User: An aspartate sits in a loop beside a patch of valines and leucine on this YlmC/YmxH family sporulation protein from Eubacteriales. How does this nanobody meet that site?

Target: MVRSSELKQMEVVDVTDGKRLGMIKDLEIDLKQGKIISIVVPAPGNFFSLLLKEKVIVIPWDKIVTIGEDVILVNTEGMHISPR

Starting nanobody, numbered sequentially along the chain: QVKLQESGGGLVQPGGSLRLSCASSVPIDIFVLLGWYRQAPGKQRELVAGIVNPDNLLYADSVKGRFTISRDDAKNTVFLQMNSLTTEDTAVYYCNALRSRRGRAYQYWGQGTQVTVSS

A model of the two together, with the target as the first chain:
């Protein structure tokens, strides 16, 4: 059993380019199905993103390669990533 | 201190083969990811092949069926067998190993080995 606070302490690494994406900020849940459908990670941002409004990258659950004890690996190859 | 050393690069004709090696100064079974990346001039670094512990293999679509990643734990070495090479495979190839500890990712990179495919 894993609590969301434990997931948020795991660093996410995109294996496509080896970049560290940071810690999970949030989860997207389909309330009708009771399923996690995405993880939310920080995106690089401008001044406003740091101070007023943070931009994030939403990574679908099926892009997760593995959830280890300490790290989450994702593969974004072929994924269109748009910060929002 | 983890150190990774690539070898096996060089000049080869299209259609030829090369085998890259990455020797680790530590046992390689401690890494969550063992991988080969490449970077061609003017392009972004990209994953070529990876082994996600214990047995999950990753390949870029452009190399599937031509490249094979493997490991020899007794020798602390990761290999990339590259067959049917084309000029599009010309790049510097980097070995990468990733270890996780206390929720953090620690990555180690080799210095790179040049692969040049040219007639």
């Amino acid at each position: 059993m894993v609590r969301s606070s434990e997931l948020k302490q795991m660093e996410v690494v995109d294996v496509t380019d080896g970049k560290r994406l940071g810690m999970i900020k949030d989860l997207e849940i389909d309330l009708k199905q009771g399923k996690i459908i995405s993880i939310v990670v920080p995106a690089p941002g401008n001044f406003f993103s740091l101070l007023l409004k943070e931009k994030v990258i939403v990574i679908p659950w099926d892009k997760i390669v593995t959830i280890g004890e300490d790290v989450i690996l994702v593969n974004t190859e072929g994924m269109h990533i748009s910060p929002r | 201190q983890v150190k990774l050393q690539e070898s096996g690069g060089g000049l080869v004709q299209p259609g030829g083969s090369l085998r890259l090696s990455c020797a680790s100064s530590v046992p390689i079974d401690i890494f969550v990811l063992l991988g080969w990346y490449r970077q061609a001039p003017g392009k972004q670094r990209e994953l070529v092949a990876g082994i996600v512990n214990p047995d999950n293999l990753l390949y870029a679509d452009s190399v599937k069926g031509r490249f094979t990643i493997s490991r020899d734990d007794a020798k602390n070495t990761v290999f990339l067998q590259m067959n049917s090479l084309t000029t599009e495979d010309t790049a510097v190839y980097y070995c990468n190993a990733l270890r996780s500890r206390r929720g953090r990712a620690y990555q180690y990179w080799g210095q790179g080995t040049q692969v040049t495919v040219s007639s």

Reply: Structures and outcomes here are all computed, with none measured. The binder's CDR3 backbone hydrogen-bonds to that aspartate, target Asp70, and to target Glu11. Its CDR1 and CDR2 cover target Val15, Val65, Thr66, Val71 and Leu73, while framework Tyr37, Arg45 and Leu47 hold the target's Val15–Gly18 stretch. Each variant edits the best binder so far, the incumbent.

User: Where does Ser100→Arg + Arg101→Lys + Gly103→Ser stand against the starting design?

Reply: Far behind in predicted binding, with no reliable pose. In the incumbent's CDR3, Ser100 rests against target Asp70 and Val71, Arg101 grazes Asp70, and Gly103's backbone bonds to Glu11 and Asp70. Arginine may crowd position 100, but the edits cannot be separated.

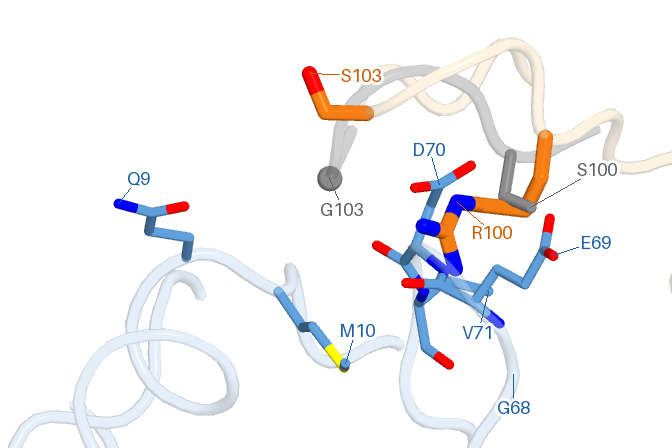
Ser100→Arg and Gly103→Ser laid onto the earlier pose near target Asp70 and Val71, with old side chains gray, new ones orange and target residues blue. Throughout, dashed lines are the polar contacts of just the one model drawn; the discussion ignores those that don't recur across predictions.

User: Should I expect Ser100→Thr to boost binding?

Reply: No, expect a decline, and the pose becomes uncertain. Threonine keeps the hydroxyl and adds only a methyl, suggesting little spare room against target Asp70 and Val71.

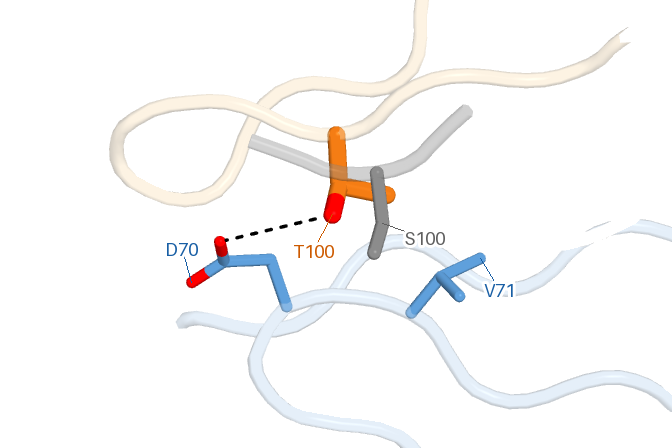
Ser100→Thr beside target Asp70 and Val71.

User: Which binds more tightly, Ser100→Gly or the incumbent?

Reply: The variant, by a large predicted margin, so it becomes the incumbent. Glycine only brushes target Asp70 and Val71, while binder Leu98 gains contact with target Leu73. Removing the side chain probably lets CDR3 settle more comfortably.

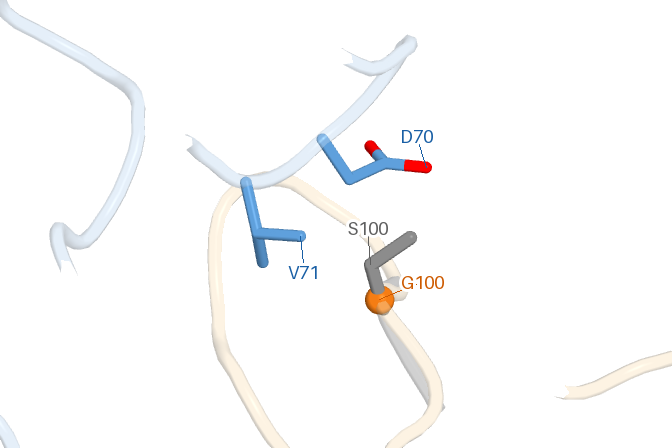
Ser100→Gly beside target Asp70 and Val71.

User: My colleague thinks Arg101→Leu binds more poorly. Is that true?

Reply: No, predicted binding is comparable, and the incumbent stays. Both side chains merely skim target Asp70, so the positive charge seems to contribute little.

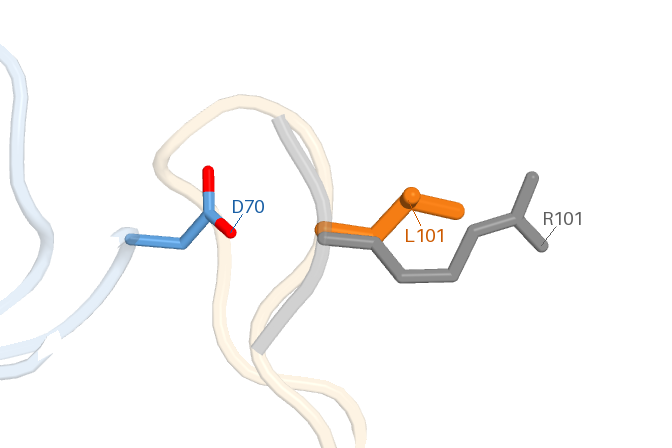
Arg101→Leu near target Asp70.

User: How would Val32→Ser + Arg104→Val + Ala105→Asp change the interaction?

Reply: It is predicted to weaken it greatly, leaving no dependable pose. In the incumbent, CDR1's Val32 touches target Leu73, Arg104 lies against target Met23, and Ala105's backbone bonds to target Glu11 and Arg20. Serine sacrifices hydrophobic surface, valine shortens the reach, and aspartate could repel Glu11; any might matter.

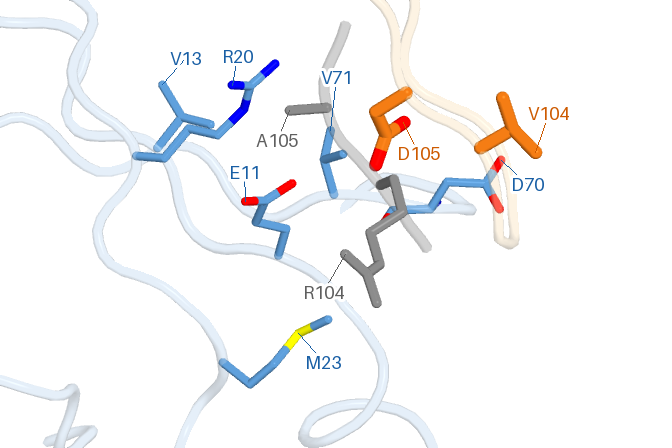
Ala105→Asp and Arg104→Val laid onto the earlier pose near target Glu11, Arg20 and Met23.

User: What's the verdict on Leu33→Met + Gly103→Lys + Gln107→Leu?

Reply: Favorable: stronger predicted binding, and all three carry forward. Met33 keeps target Val15 and reaches Leu73, which binder Val32 and Leu98 release. Lys103 preserves glycine's backbone bonds, lies along target Gln9 and Met10, and bonds to Glu69's backbone. Leu107 trades a hydrogen bond to target Gly18 for packing on Arg20. Binder Arg104 also gains a bond to target Gln9, and Trp109 meets target Gly18. Broader coverage plausibly helps, though no edit can be credited alone.

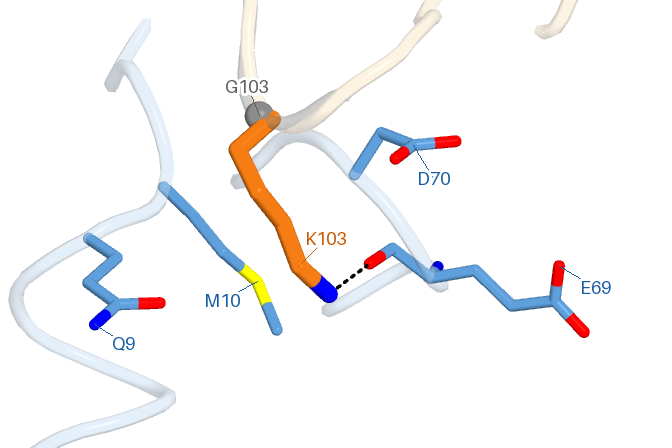
Gly103→Lys among target Gln9, Met10, Glu69 and Asp70.

User: Where does Val32→Thr + Gly100→Asn + Arg104→Leu stand?

Reply: Far behind the incumbent in the predictions, without a trustworthy pose. Val32 has only a faint contact with target Val71 to lose. Asparagine refills the apparently cramped position 100, and leucine cannot copy Arg104's side-chain bond to target Gln9, making those the likelier causes.

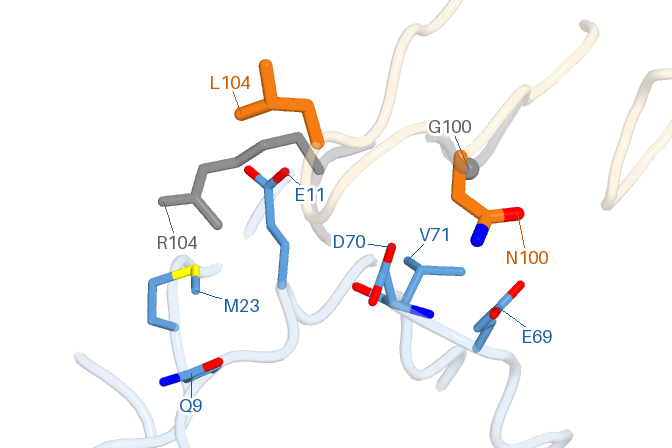
Arg104→Leu and Gly100→Asn near target Gln9, Met23, Asp70 and Val71.

User: Should I expect a boost from Met33→Tyr + Gly100→Lys + Lys103→His?

Reply: No, expect a steep decline, with no clear pose. Tyrosine puts a rigid ring where methionine fits against target Val15 and Leu73, and histidine may not reach target Glu69 as Lys103 does. Bulk at position 100 is again a suspect.

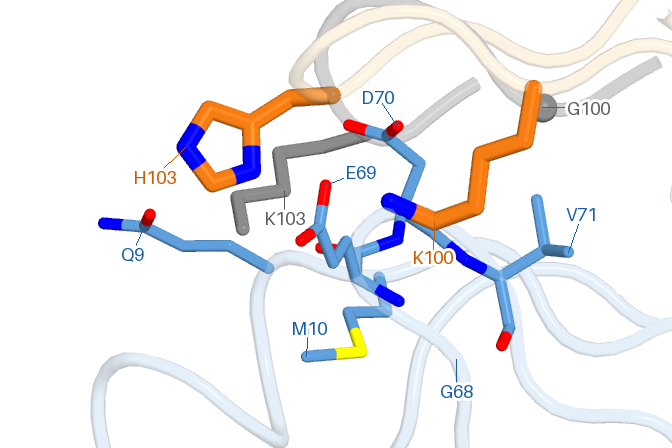
Lys103→His and Gly100→Lys laid onto the earlier pose near target Gln9, Met10, Glu69 and Asp70.

User: Which binds more tightly, Leu98→Ile + Tyr106→Lys + Leu107→Trp or the incumbent?

Reply: The incumbent, by a wide predicted margin. Trp107 spreads over target Val13 and Gly18–Arg20, but Ile98 nearly loses Val13, and binder Tyr37 stops packing on target Val15 and Gly18. Position 106 only grazes target Arg20 either way. The large ring may win its contacts at its neighbours' expense.

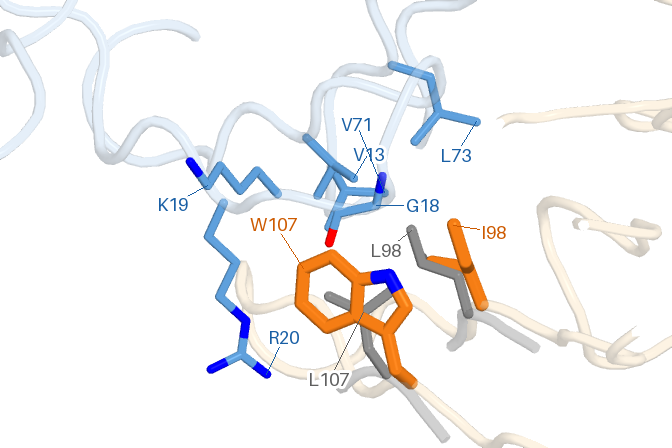
Leu107→Trp and Leu98→Ile near target Val13, Gly18, Lys19 and Arg20.

User: Is my colleague right that Met33→Phe + Gly100→Asp + Arg102→Met binds more poorly?

Reply: Yes, much more poorly in the predictions. Phe33 keeps target Val15 and Leu73, and Met102 keeps the backbone bond to target Asp70. Asp100 bonds to the backbone of target Glu69 and Asp70 but brings like charges together, while binder Lys103 loses its hold on target Met10, Glu11 and Glu69. Repulsion and crowding may be displacing the loop.

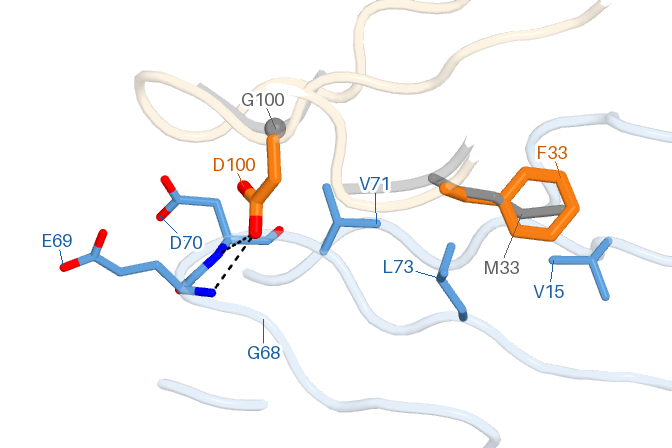
Gly100→Asp and Met33→Phe near target Val15, Glu69, Asp70 and Leu73.

User: How would Arg101→Ser + Ala105→His + Tyr106→Asp affect the interaction?

Reply: It would weaken it sharply, by prediction, and the pose is unresolved. Arg101 and Tyr106 hardly engage the target, whereas Ala105 nestles against target Glu11 and bonds through its backbone to Glu11 and Arg20. Histidine might not fit there, though the other edits could also unsettle CDR3.

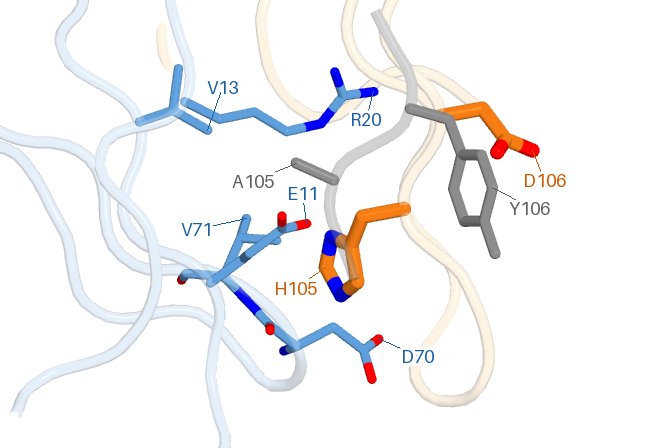
Ala105→His and Tyr106→Asp laid onto the earlier pose near target Glu11, Val13 and Arg20.

User: What's the verdict on Asn56→Ser + Leu98→Tyr + Lys103→Tyr?

Reply: Unfavorable: weaker predicted binding. CDR2's position 56 loses a faint touch on target Val65. Tyr98 extends from target Val13 to Val15, Gly18 and Leu73, but binder Tyr37 loses Gly18 and Val52 loses Leu73. Tyr103 keeps its backbone bonds yet drops the bond to target Glu69. These losses apparently outweigh the gains, including a salt bridge from binder Arg104 to target Glu11.

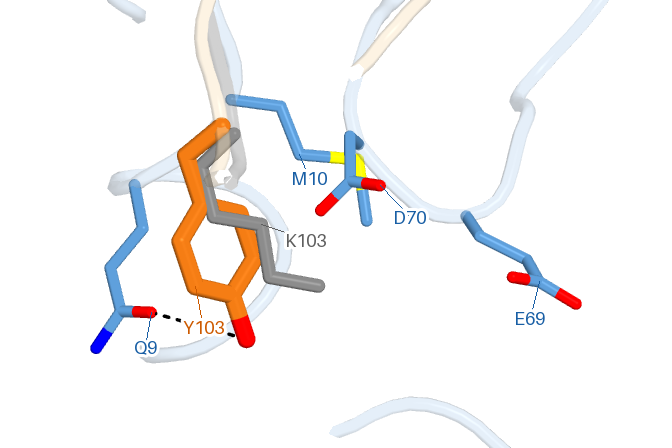
Lys103→Tyr among target Gln9, Met10, Glu69 and Asp70.

User: Where does Lys103→Thr + Arg104→Gly + Ala105→Ser stand?

Reply: Far behind, as modelled. Ser105 adds a hydrogen bond to target Glu11 and touches Val71. However, Thr103 has no lasting contact, even through its backbone, and Gly104 gives up target Gln9 and Met23. This part of CDR3 seems to lose its anchoring.

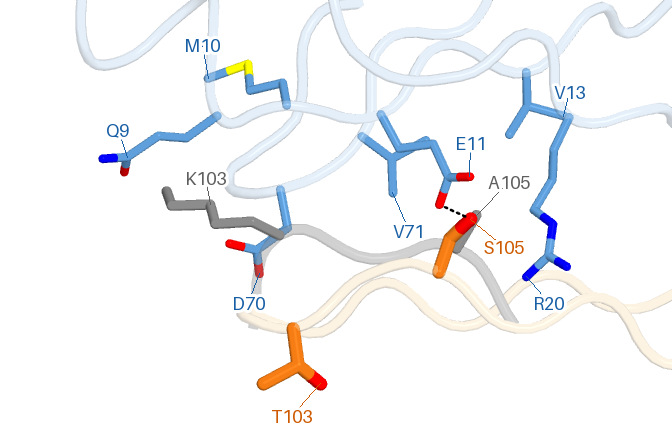
Ala105→Ser and Lys103→Thr near target Gln9, Met10, Glu11 and Val71.

User: Should Leu58→Met + Arg102→Lys + Leu107→Val boost binding?

Reply: No, expect no real change, so the incumbent stays. CDR2's Met58 adds target Val15 to its Val65 contact, Lys102 keeps the backbone bond to target Asp70, and Val107 still rests on target Arg20. These conservative swaps largely preserve the chemistry.

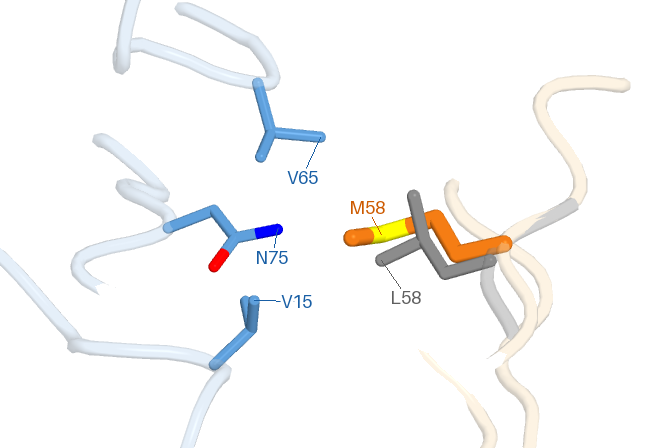
Leu58→Met near target Val15 and Val65.

User: Which binds more tightly, Val32→Ile + Pro54→Arg + Asn56→Gln or the incumbent?

Reply: The variant is predicted to, and it takes over. The longer Ile32 sits against target Val71, which valine only brushes. Arg54 makes no steady contact and Gln56 just skims target Val65, but binder Asn53 gains a hydrogen bond to target Thr66, and Leu107 reaches target Gly18. Better hydrophobic fit or a CDR2 relaxed by losing proline could be responsible.

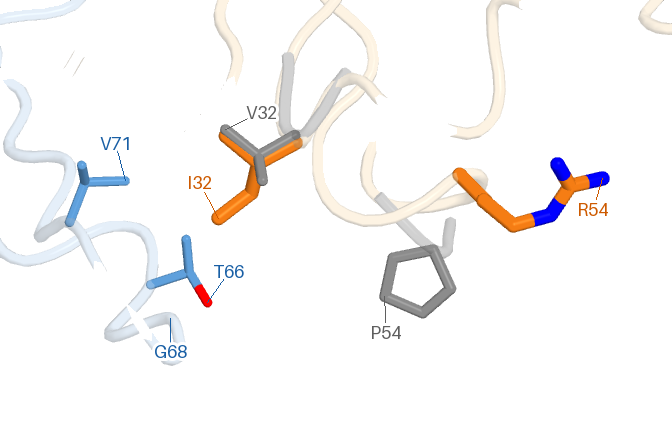
Val32→Ile and Pro54→Arg near target Thr66 and Val71.

User: My colleague expects Arg101→Lys to bind more poorly. Do you agree?

Reply: No, computed binding is comparable, and the edit is not kept. Lysine grazes target Asp70 just as arginine and leucine do, consistent with a peripheral position.

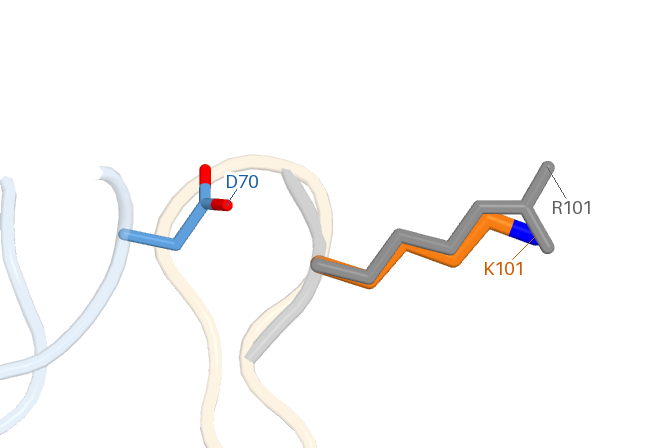
Arg101→Lys near target Asp70.

User: How would Leu98→Ile + Arg104→Lys + Ala105→Arg change things?

Reply: It is predicted to weaken binding. Ile98 shifts from target Val13 to Leu73. Lys104 loses target Gln9 and Met23, and Arg105 loses Glu11 and Arg20. Binder Gly100 gains backbone bonds to target Glu69 and Asp70, apparently without compensating. Positive charge alone does not seem to hold this stretch in place.

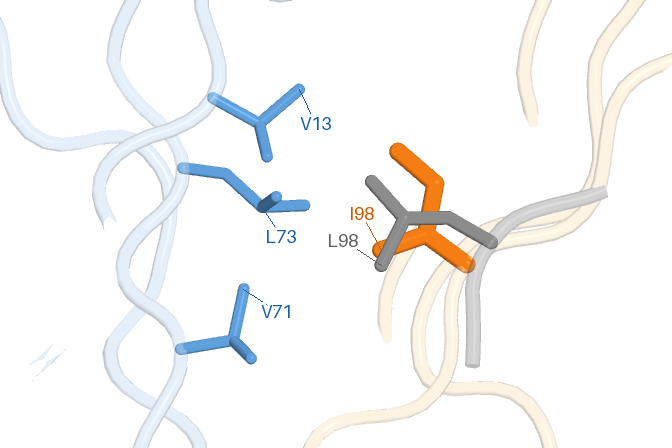
Leu98→Ile near target Val13, Val71 and Leu73.

User: What's the verdict on Ile32→Tyr + Arg101→Pro + Arg104→Phe?

Reply: Unfavorable: much weaker predicted binding, with no convincing pose. Tyrosine may overfill Ile32's place against target Val71, proline constrains the backbone beside Gly100, and phenylalanine lacks Arg104's hydrogen-bonding tip for target Gln9. Their shares are unknown.

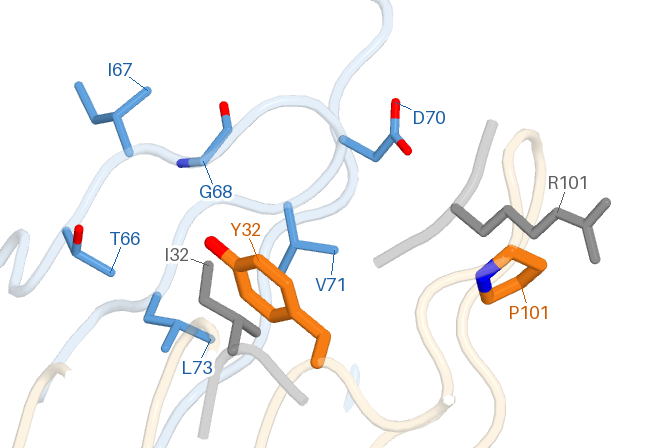
Ile32→Tyr and Arg101→Pro near target Thr66, Asp70, Val71 and Leu73.

User: Where does Ile32→Lys + Asn53→Lys + Leu98→Ile stand?

Reply: Behind the incumbent in predicted binding. Lys32 touches target Thr66, Val71 and Leu73, and Lys53 keeps the bond to Thr66. Ile98 again leaves target Val13 for Leu73, which binder Val52 loses. Placing a charge on this hydrophobic patch may be costly, as may the isoleucine's shift.

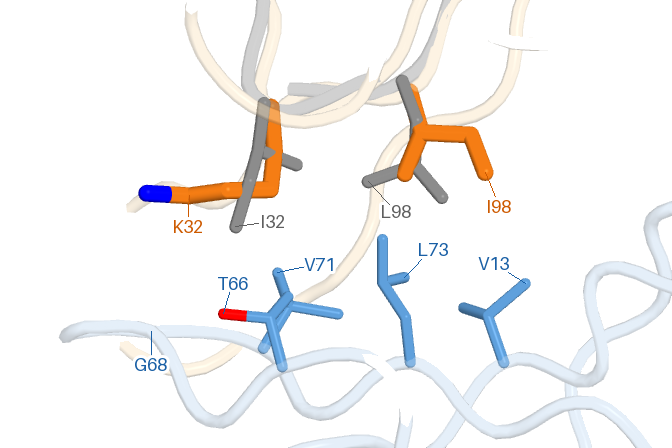
Ile32→Lys and Leu98→Ile near target Val13, Thr66, Val71 and Leu73.

User: Which design is best overall, and what does this target want?

Reply: The best carries Val32→Ile + Leu33→Met + Pro54→Arg + Asn56→Gln + Ser100→Gly + Gly103→Lys + Gln107→Leu. Its modelled interface is confident, and its predicted binding is far better than the start's.

Its sequence is: QVKLQESGGGLVQPGGSLRLSCASSVPIDIFIMLGWYRQAPGKQRELVAGIVNRDQLLYADSVKGRFTISRDDAKNTVFLQMNSLTTEDTAVYYCNALRGRRKRAYLYWGQGTQVTVSS

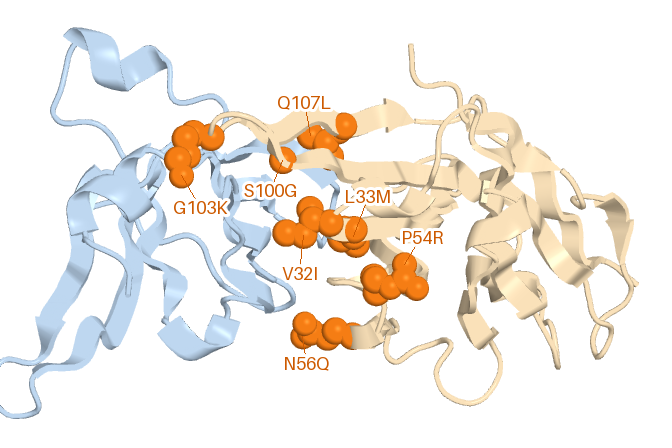
The whole final complex, with the target pale blue, the binder pale orange and side chains that differ from the start as orange spheres.

The predictions most clearly favor glycine at binder position 100, beside target Asp70 and Val71; it is the only improvement isolated by a single edit. The following CDR3 backbone bonds to target Asp70, Glu11 and Arg20. Here the favored combination is a long Lys103 reaching target Gln9, Met10 and Glu69, Arg104 against Gln9 and Met23, and a small Ala105. Position 101 tolerates leucine or lysine.

For the target's hydrophobic patch, the predictions favor aliphatic side chains: Ile32 on Val71, Met33 on Val15 and Leu73, and Leu98 on Val13. Binder Leu107 covers target Gly18 and Arg20, and Asn53 bonds to target Thr66. Binder Tyr37, Arg45, Leu47 and Val52 also carry the interface, although no variant tests them.

The predictions argue against any side chain at 100, replacing Arg104 or Ala105, isoleucine at 98, and aromatic rings at 32, 33, 98 or 107. Apart from position 100, those warnings rest on combined edits and are less certain.